Client: A lone proline sits among the leucines and aromatic rings of a helical site on my target, UPF0122 protein H0Z39_03105.

The target sequence: MADEKVLDKFTWINLLYDFYGPLLTGRQRELFELYYKQDLSLGEIAEHHGISRQGVYDTIGRSVASLESYEKKLGLAQRFIRECGDLEEALIILSMPQYCKDENLVRVRDILQRMLEPGPKQ

The starting minibinder: SLSEEELYELLKALLKRMKREGITEETLDEFFELLRQFGRMSAKAVVDMAKYVMLANQAFKDGDIDSMKSYIDKAIEVLDNQMARERARRRLFN

Here is the predicted structure of the unmutated complex.
Amino acid sequence: MADEKVLDKFTWINLLYDFYGPLLTGRQRELFELYYKQDLSLGEIAEHHGISRQGVYDTIGRSVASLESYEKKLGLAQRFIRECGDLEEALIILSMPQYCKDENLVRVRDILQRMLEPGPKQ
Amino acid sequence: SLSEEELYELLKALLKRMKREGITEETLDEFFELLRQFGRMSAKAVVDMAKYVMLANQAFKDGDIDSMKSYIDKAIEVLDNQMARERARRRLFN
Repeated sequence: MADEKVLDKFTWINLLYDFYGPLLTGRQRELFELYYKQDLSLGEIAEHHGISRQGVYDTIGRSVASLESYEKKLGLAQRFIRECGDLEEALIILSMPQYCKDENLVRVRDILQRMLEPGPKQ
Repeated sequence: SLSEEELYELLKALLKRMKREGITEETLDEFFELLRQFGRMSAKAVVDMAKYVMLANQAFKDGDIDSMKSYIDKAIEVLDNQMARERARRRLFN
């Protein structure tokens, strides 16, 4: 059986950025977004910013290291994954045929589905 | 384990101590340890407080005590707002 991860490294790093991006410097955020969000190569980023490819690589590397360090301290991304997984498991259980005829359980399922939906949160 | 009110009081006291005495590696480690234990604080509030404390730490290293104190005050404001929201929630649903 192939070892298939829940999140690949690219997706994981972007999740960390969604939480901890505000803790990076402005330069780190800018270069991170160009590389990880906009899919520019190191050479393209270096050319656009008039700096060396090594400088871009080092800055992005430090950005990723910082994101991982904050996750070790705060655990927000792991908590998010665990909470989403628990909600999805509950939804799978409530989708079993024996529960779909109970109007109250359908209502509970709908409530839980709304908790998983992306939307305005402040 | 500590209640949310106990965590709030400890974290606020720690922030006030940082403002009064400066920031050490030990108080910074304690800050993150306490902050990690909040179960109901929003991720945004956690990150905002961490941001202000890290900015305060850098200001302190730079000898800019006025900026350090200003950043700590902002962290306390985030914490106070979160606790006010939690207390309001309890009144609505108790």

How do they meet?

Consultant: Every structure and binding outcome here is a computer prediction, not a measurement. From binder helix 2, Phe32 rests against target Lys73 and Leu74, and Leu35 against Leu74. From binder helix 3, Ala43 meets target Phe19 and Leu76, Val46 meets Leu74 and Leu76, and Val47 covers Tyr20, Pro22 and Leu23. Binder Ala50 and Lys51 also lean on that Leu23. In the connecting loop, the backbone of Phe38 hydrogen-bonds to target Arg79.

Client: Should the binder swaps p.Val47Ile + p.Lys51Ile be avoided?

Consultant: Yes, predicted binding drops sharply. Both original residues contact target Leu23, and the variant has no reliable bound arrangement. Isoleucine may crowd position 47 or replace the flexible lysine poorly, but the effects can't be separated.

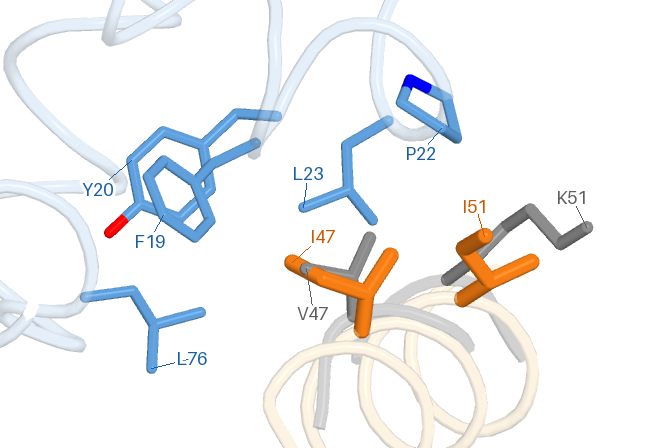
Binder p.Val47Ile + p.Lys51Ile near target Tyr20, Pro22 and Leu23, with old side chains gray, new ones orange and target residues blue. The close-ups each come from a single predicted structure, whose polar contacts are dashed; the text goes by what most predictions agree on, which may be fewer bonds.

Client: True or false: p.Arg36Glu + p.Ala43Val + p.Ala50Phe makes a weaker binder.

Consultant: True, it is predicted to be far weaker. Binder Arg36 only grazes target Lys73 and Leu74, while the alanines sit against Phe19, Leu76 and Leu23. Larger side chains may not fit there, though without a dependable complex that is only an inference.

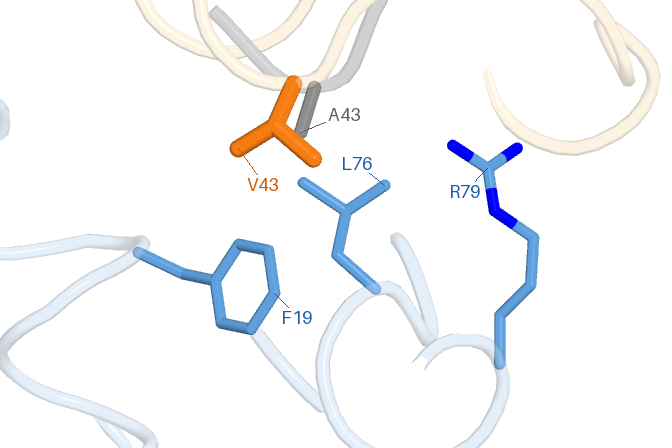
Binder p.Ala43Val, overlaid on the earlier design's pose, beside target Phe19, Leu76 and Arg79.

Client: How does p.Met54Ala look for binding?

Consultant: Poor; modelled binding deteriorates greatly. The methionine only brushes target Tyr70, yet trimming it leaves no convincing complex. So light a contact hardly explains the loss, although reach toward that ring may matter.

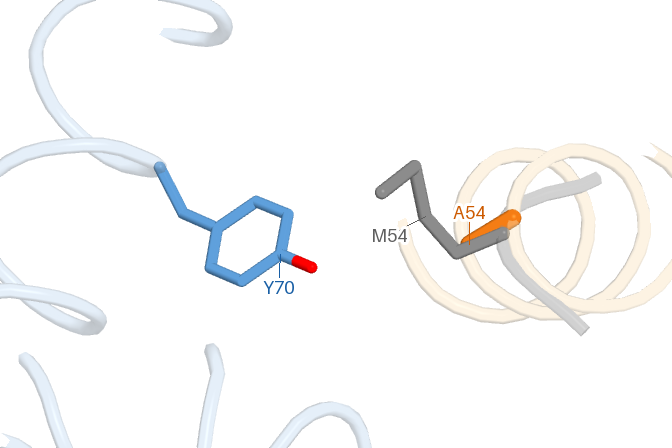
Binder p.Met54Ala beside target Tyr70.

Client: Should I avoid p.Arg36Tyr + p.Val47Gln?

Consultant: Yes, expected binding falls steeply, and the binder's placement becomes uncertain. Valine offers a compact nonpolar surface to target Tyr20, Pro22 and Leu23. Burying glutamine's polar amide there could be costly, though the new tyrosine may share the blame.

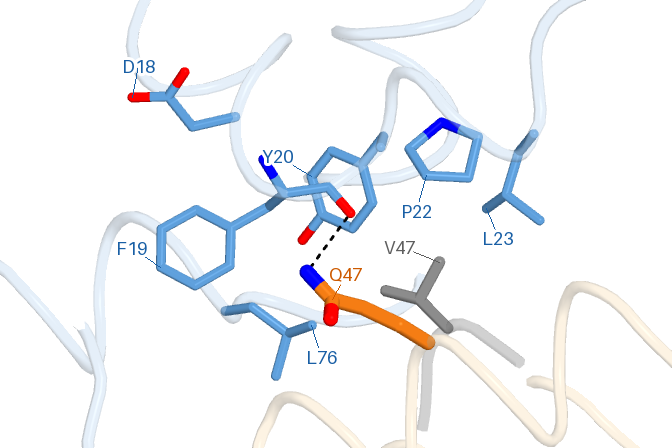
Binder p.Val47Gln near target Phe19, Tyr20, Pro22 and Leu23.

Client: True or false: p.Arg36Lys + p.Val47Trp weakens binding.

Consultant: True, the prediction is much weaker, with no trustworthy pose. Lysine preserves the charge at binder position 36, so I suspect the tryptophan more: it is far bulkier than the valine nestled against target Pro22 and Leu23.

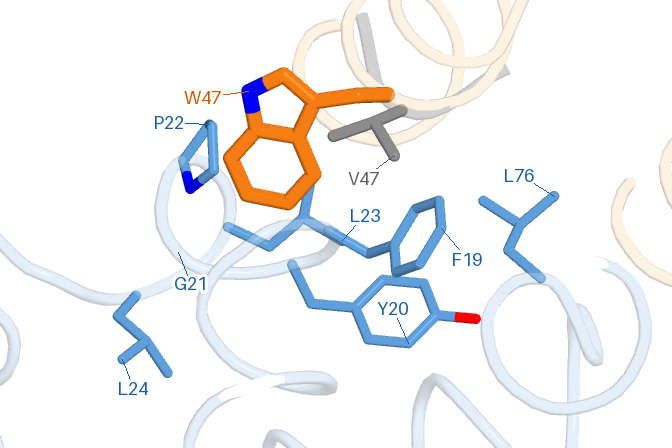
Binder p.Val47Trp, overlaid on the earlier design's pose, near target Tyr20, Pro22 and Leu23.

Client: How does p.Leu35Arg + p.Arg36Tyr look?

Consultant: Poor; computed binding declines heavily, and no clear interface emerges. Binder Leu35 makes a hydrophobic contact with target Leu74, which a charged arginine would plausibly disrupt. The tyrosine's share is again unknown.

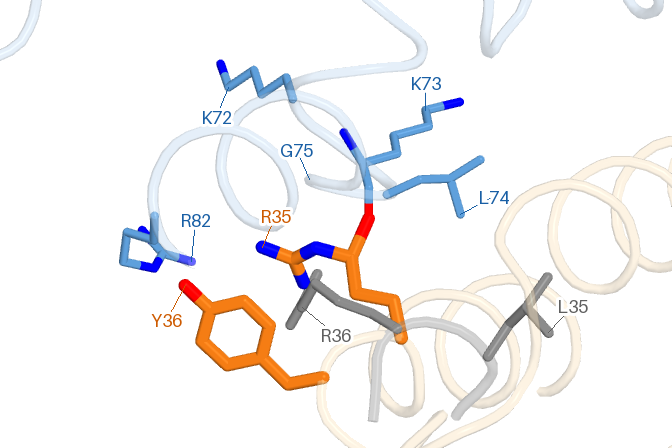
Binder p.Leu35Arg + p.Arg36Tyr near target Lys72, Lys73 and Leu74.

Client: Is p.Phe32Leu + p.Ala43Val + p.Lys51Tyr one to avoid?

Consultant: Yes, predicted binding drops a long way, leaving the new contacts unclear. Leucine offers target Lys73 and Leu74 less surface than phenylalanine does, and valine may crowd target Phe19 and Leu76. None of these swaps can be judged alone here.

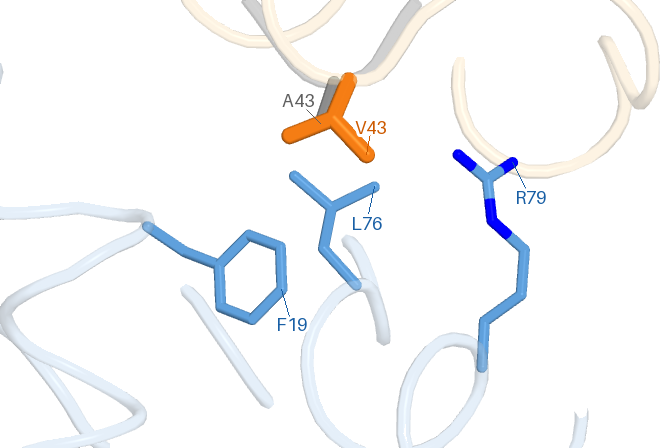
Binder p.Ala43Val beside target Phe19, Leu76 and Arg79.

Client: True or false: p.Phe32Leu + p.Arg36Asp + p.Met41Lys gives a weaker binder.

Consultant: True, it is modelled as far weaker and finds no settled position. It gives up the aromatic ring against target Lys73 and Leu74 and reverses a nearby charge. It also puts a positive charge where binder Met41 skims target Arg79, which might cause repulsion.

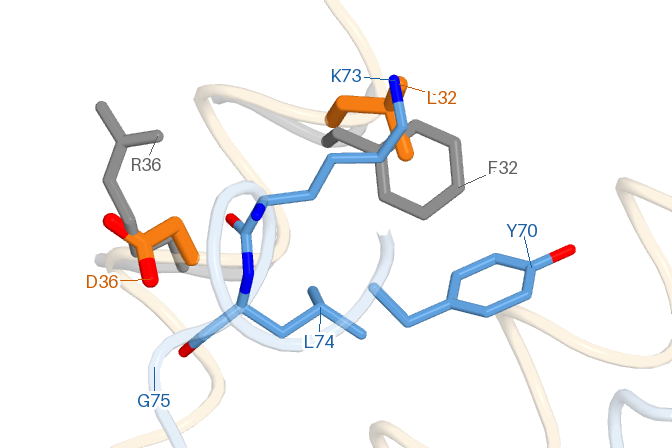
Binder p.Phe32Leu + p.Arg36Asp, overlaid on the earlier design's pose, near target Tyr70, Lys73 and Leu74.

Client: How does p.Met54Leu look for binding?

Consultant: Promising: predicted binding improves. Where methionine only brushes target Tyr70, leucine packs against it, and its branched, less flexible side chain probably gives the ring a steadier partner. This variant replaces the starting design as the current lead.

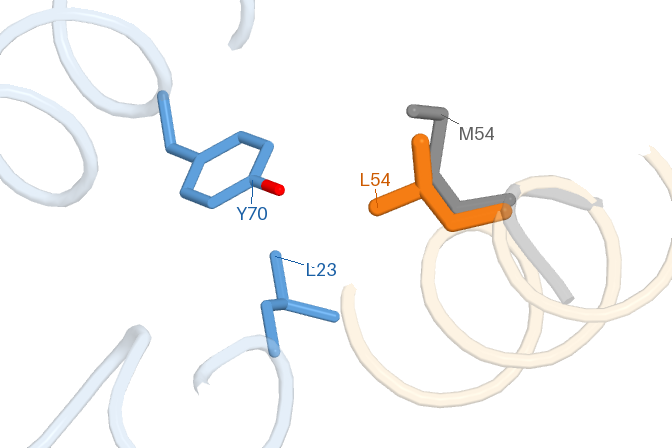
Binder p.Met54Leu beside target Leu23 and Tyr70.

Client: Should p.Arg36Lys + p.Ala43Gly + p.Gly63Asp be avoided?

Consultant: Yes, computed binding falls far below the current lead's. In that lead, binder Arg36 hydrogen-bonds to the backbone of target Lys72 and lies against Leu74; lysine keeps both contacts and adds Lys73. Binder position 63 has no lasting contact either way. Binder Gly43, however, loses target Phe19 and only skims Leu76 and Arg79. That makes it the likeliest culprit, especially as glycine also tends to loosen helices.

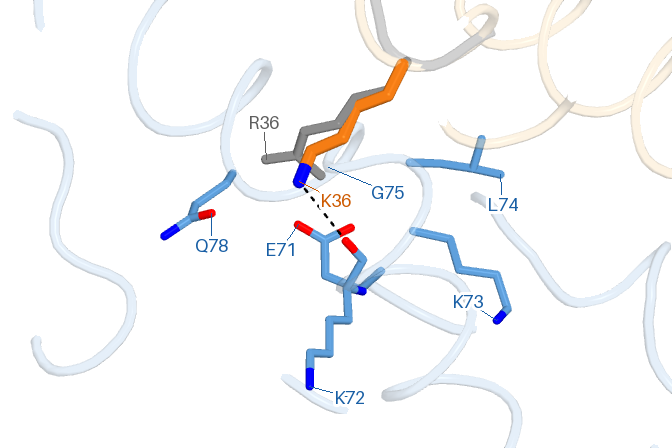
Binder p.Arg36Lys near target Lys72, Lys73 and Leu74.

Client: True or false: p.Phe32Tyr + p.Lys51Ile weakens the binder.

Consultant: True, expected binding is much weaker, with no credible complex. The added hydroxyl may sit badly against target Lys73 and Leu74, or the beta-branched isoleucine may meet target Leu23 less well than lysine's long chain does.

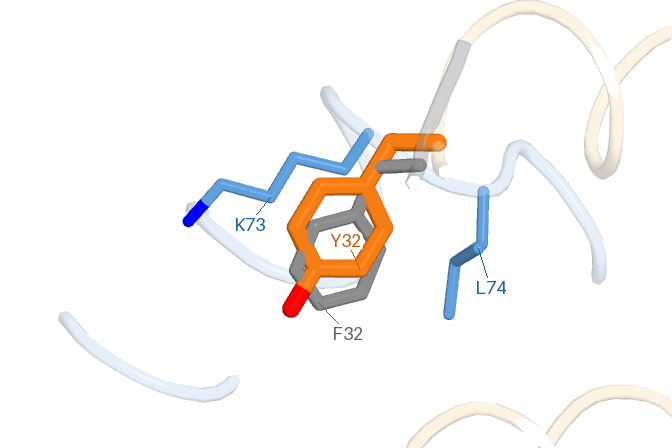
Binder p.Phe32Tyr beside target Lys73 and Leu74.

Client: What is the outlook for p.Phe32Glu + p.Leu54Lys?

Consultant: Poor; predicted binding deteriorates severely, and the pose is unresolved. Charged residues replace the hydrophobic partners of target Lys73, Leu74 and Tyr70. Glutamate could in principle pair with that Lys73, but any attraction apparently fails to compensate.

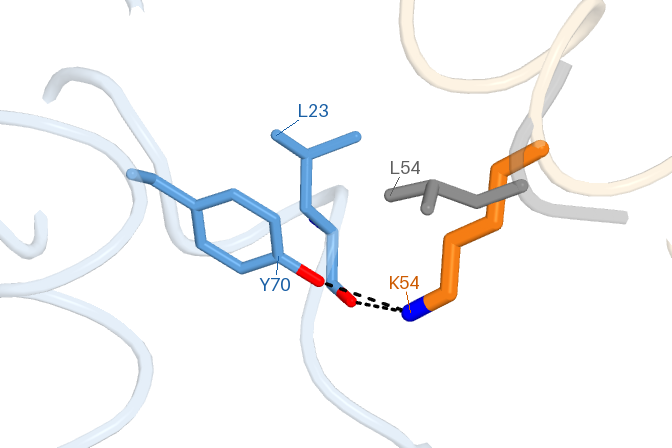
Binder p.Leu54Lys beside target Leu23 and Tyr70.

Client: Should I steer clear of p.Arg36Trp?

Consultant: Yes, this swap alone sharply lowers modelled binding. Arginine bonds to the backbone of target Lys72 and touches Leu74, whereas the tryptophan variant can't be placed reliably. A broad, rigid ring may be too much for this edge of the site.

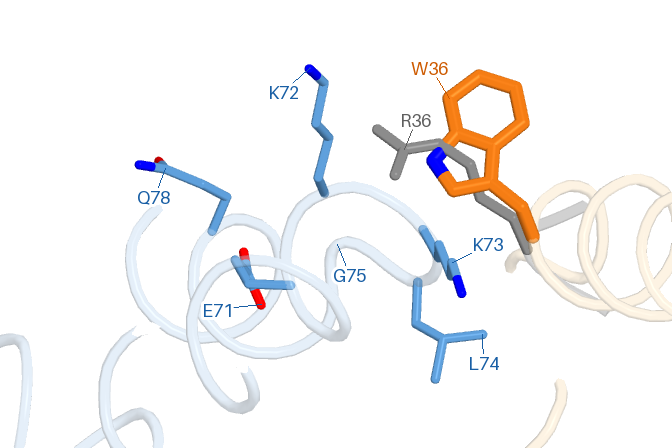
Binder p.Arg36Trp near target Lys72, Lys73, Leu74 and Gly75.

Client: True or false: p.Ala50Thr + p.Leu54Glu makes a weaker binder.

Consultant: False, it is predicted to bind more strongly and becomes the current lead. Binder Thr50 keeps the contact with target Leu23 and also reaches Tyr70, while binder Glu54 only grazes that ring. The backbone bond from binder Phe38 to target Arg79, missing in the previous lead, returns. Threonine's modest extra bulk may take over the packing that leucine supplied, though the swaps arrive together.

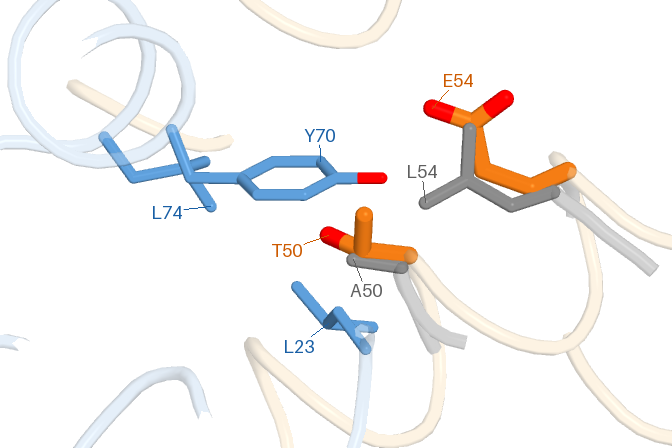
Binder p.Ala50Thr + p.Leu54Glu near target Leu23, Tyr70 and Leu74.

Client: How does p.Arg36Gly + p.Lys51Tyr + p.Asn81Glu look for binding?

Consultant: Promising: computed binding improves, making this the current lead. Binder Tyr51 lies against target Leu23 as lysine did, perhaps with a broader face. Binder Gly36 trades arginine's packing on target Leu74 for a glancing touch of Lys73 and Leu74, and position 81, on binder helix 4, makes no steady contact before or after. Binder Phe38 also loses its bond to target Arg79, so the contacts don't readily explain the gain.

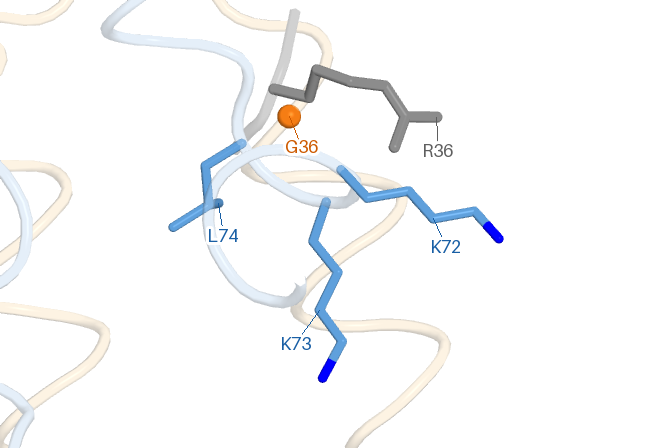
Binder p.Arg36Gly near target Lys72, Lys73 and Leu74.

Client: Should p.Thr50Ala be avoided?

Consultant: Yes, predicted binding drops, so threonine stays. Alanine still meets target Leu23 but no longer reaches Tyr70. This single swap shows that binder Thr50 contributes in the current lead, probably by bridging those residues.

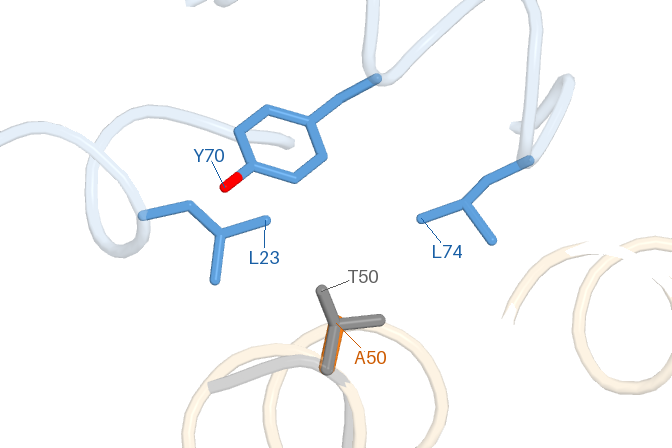
Binder p.Thr50Ala near target Leu23, Tyr70 and Leu74.

Client: Which design comes out best overall?

Consultant: The one carrying p.Arg36Gly + p.Ala50Thr + p.Lys51Tyr + p.Met54Glu + p.Asn81Glu, which is predicted to bind far better than the start.

Its sequence: SLSEEELYELLKALLKRMKREGITEETLDEFFELLGQFGRMSAKAVVDMTYYVELANQAFKDGDIDSMKSYIDKAIEVLDEQMARERARRRLFN

Its interface is modelled with confidence. Binder Glu54 now hydrogen-bonds to target Tyr70, which binder Phe32 also contacts, and the binder loop makes backbone hydrogen bonds to target Arg79 through Gly39 and Met41.

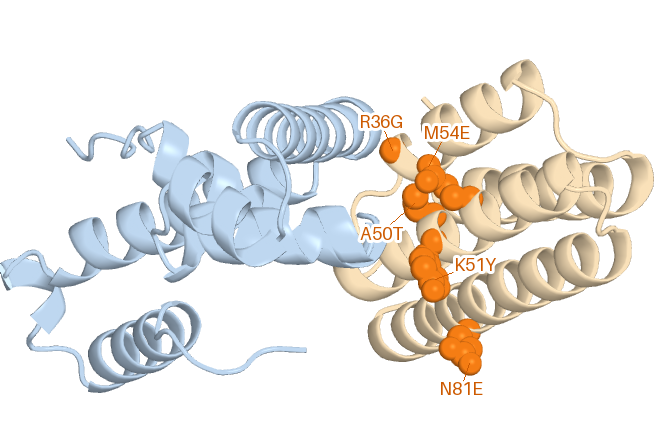
The whole final complex, with the target pale blue, the binder pale orange and side chains that differ from the start as orange spheres.

Client: So what does this target want from a binder?

Consultant: The predictions favor a close-fitting, mostly nonpolar face. That means binder Phe32, Leu35 and Val46 around target Leu74, a small Ala43 against target Phe19 and Leu76, and a compact Val47 over target Pro22 and Leu23. They also favor engaging target Tyr70: threonine beats alanine at binder position 50, and at 54 leucine beats methionine, while glutamate works alongside Thr50. Binder Tyr51 on target Leu23 and a minimal Gly36 belong to the best design, though neither is assessed alone.

The clearest things to avoid are alanine at binder position 54 and tryptophan at 36, each predicted to be very damaging by itself. With less certainty, since the swaps come in combinations, the predictions also disfavor replacing binder Phe32, putting a charge at 35, enlarging or shrinking Ala43, adding bulk or polarity at 47, and using phenylalanine at 50, isoleucine at 51 or lysine at 54.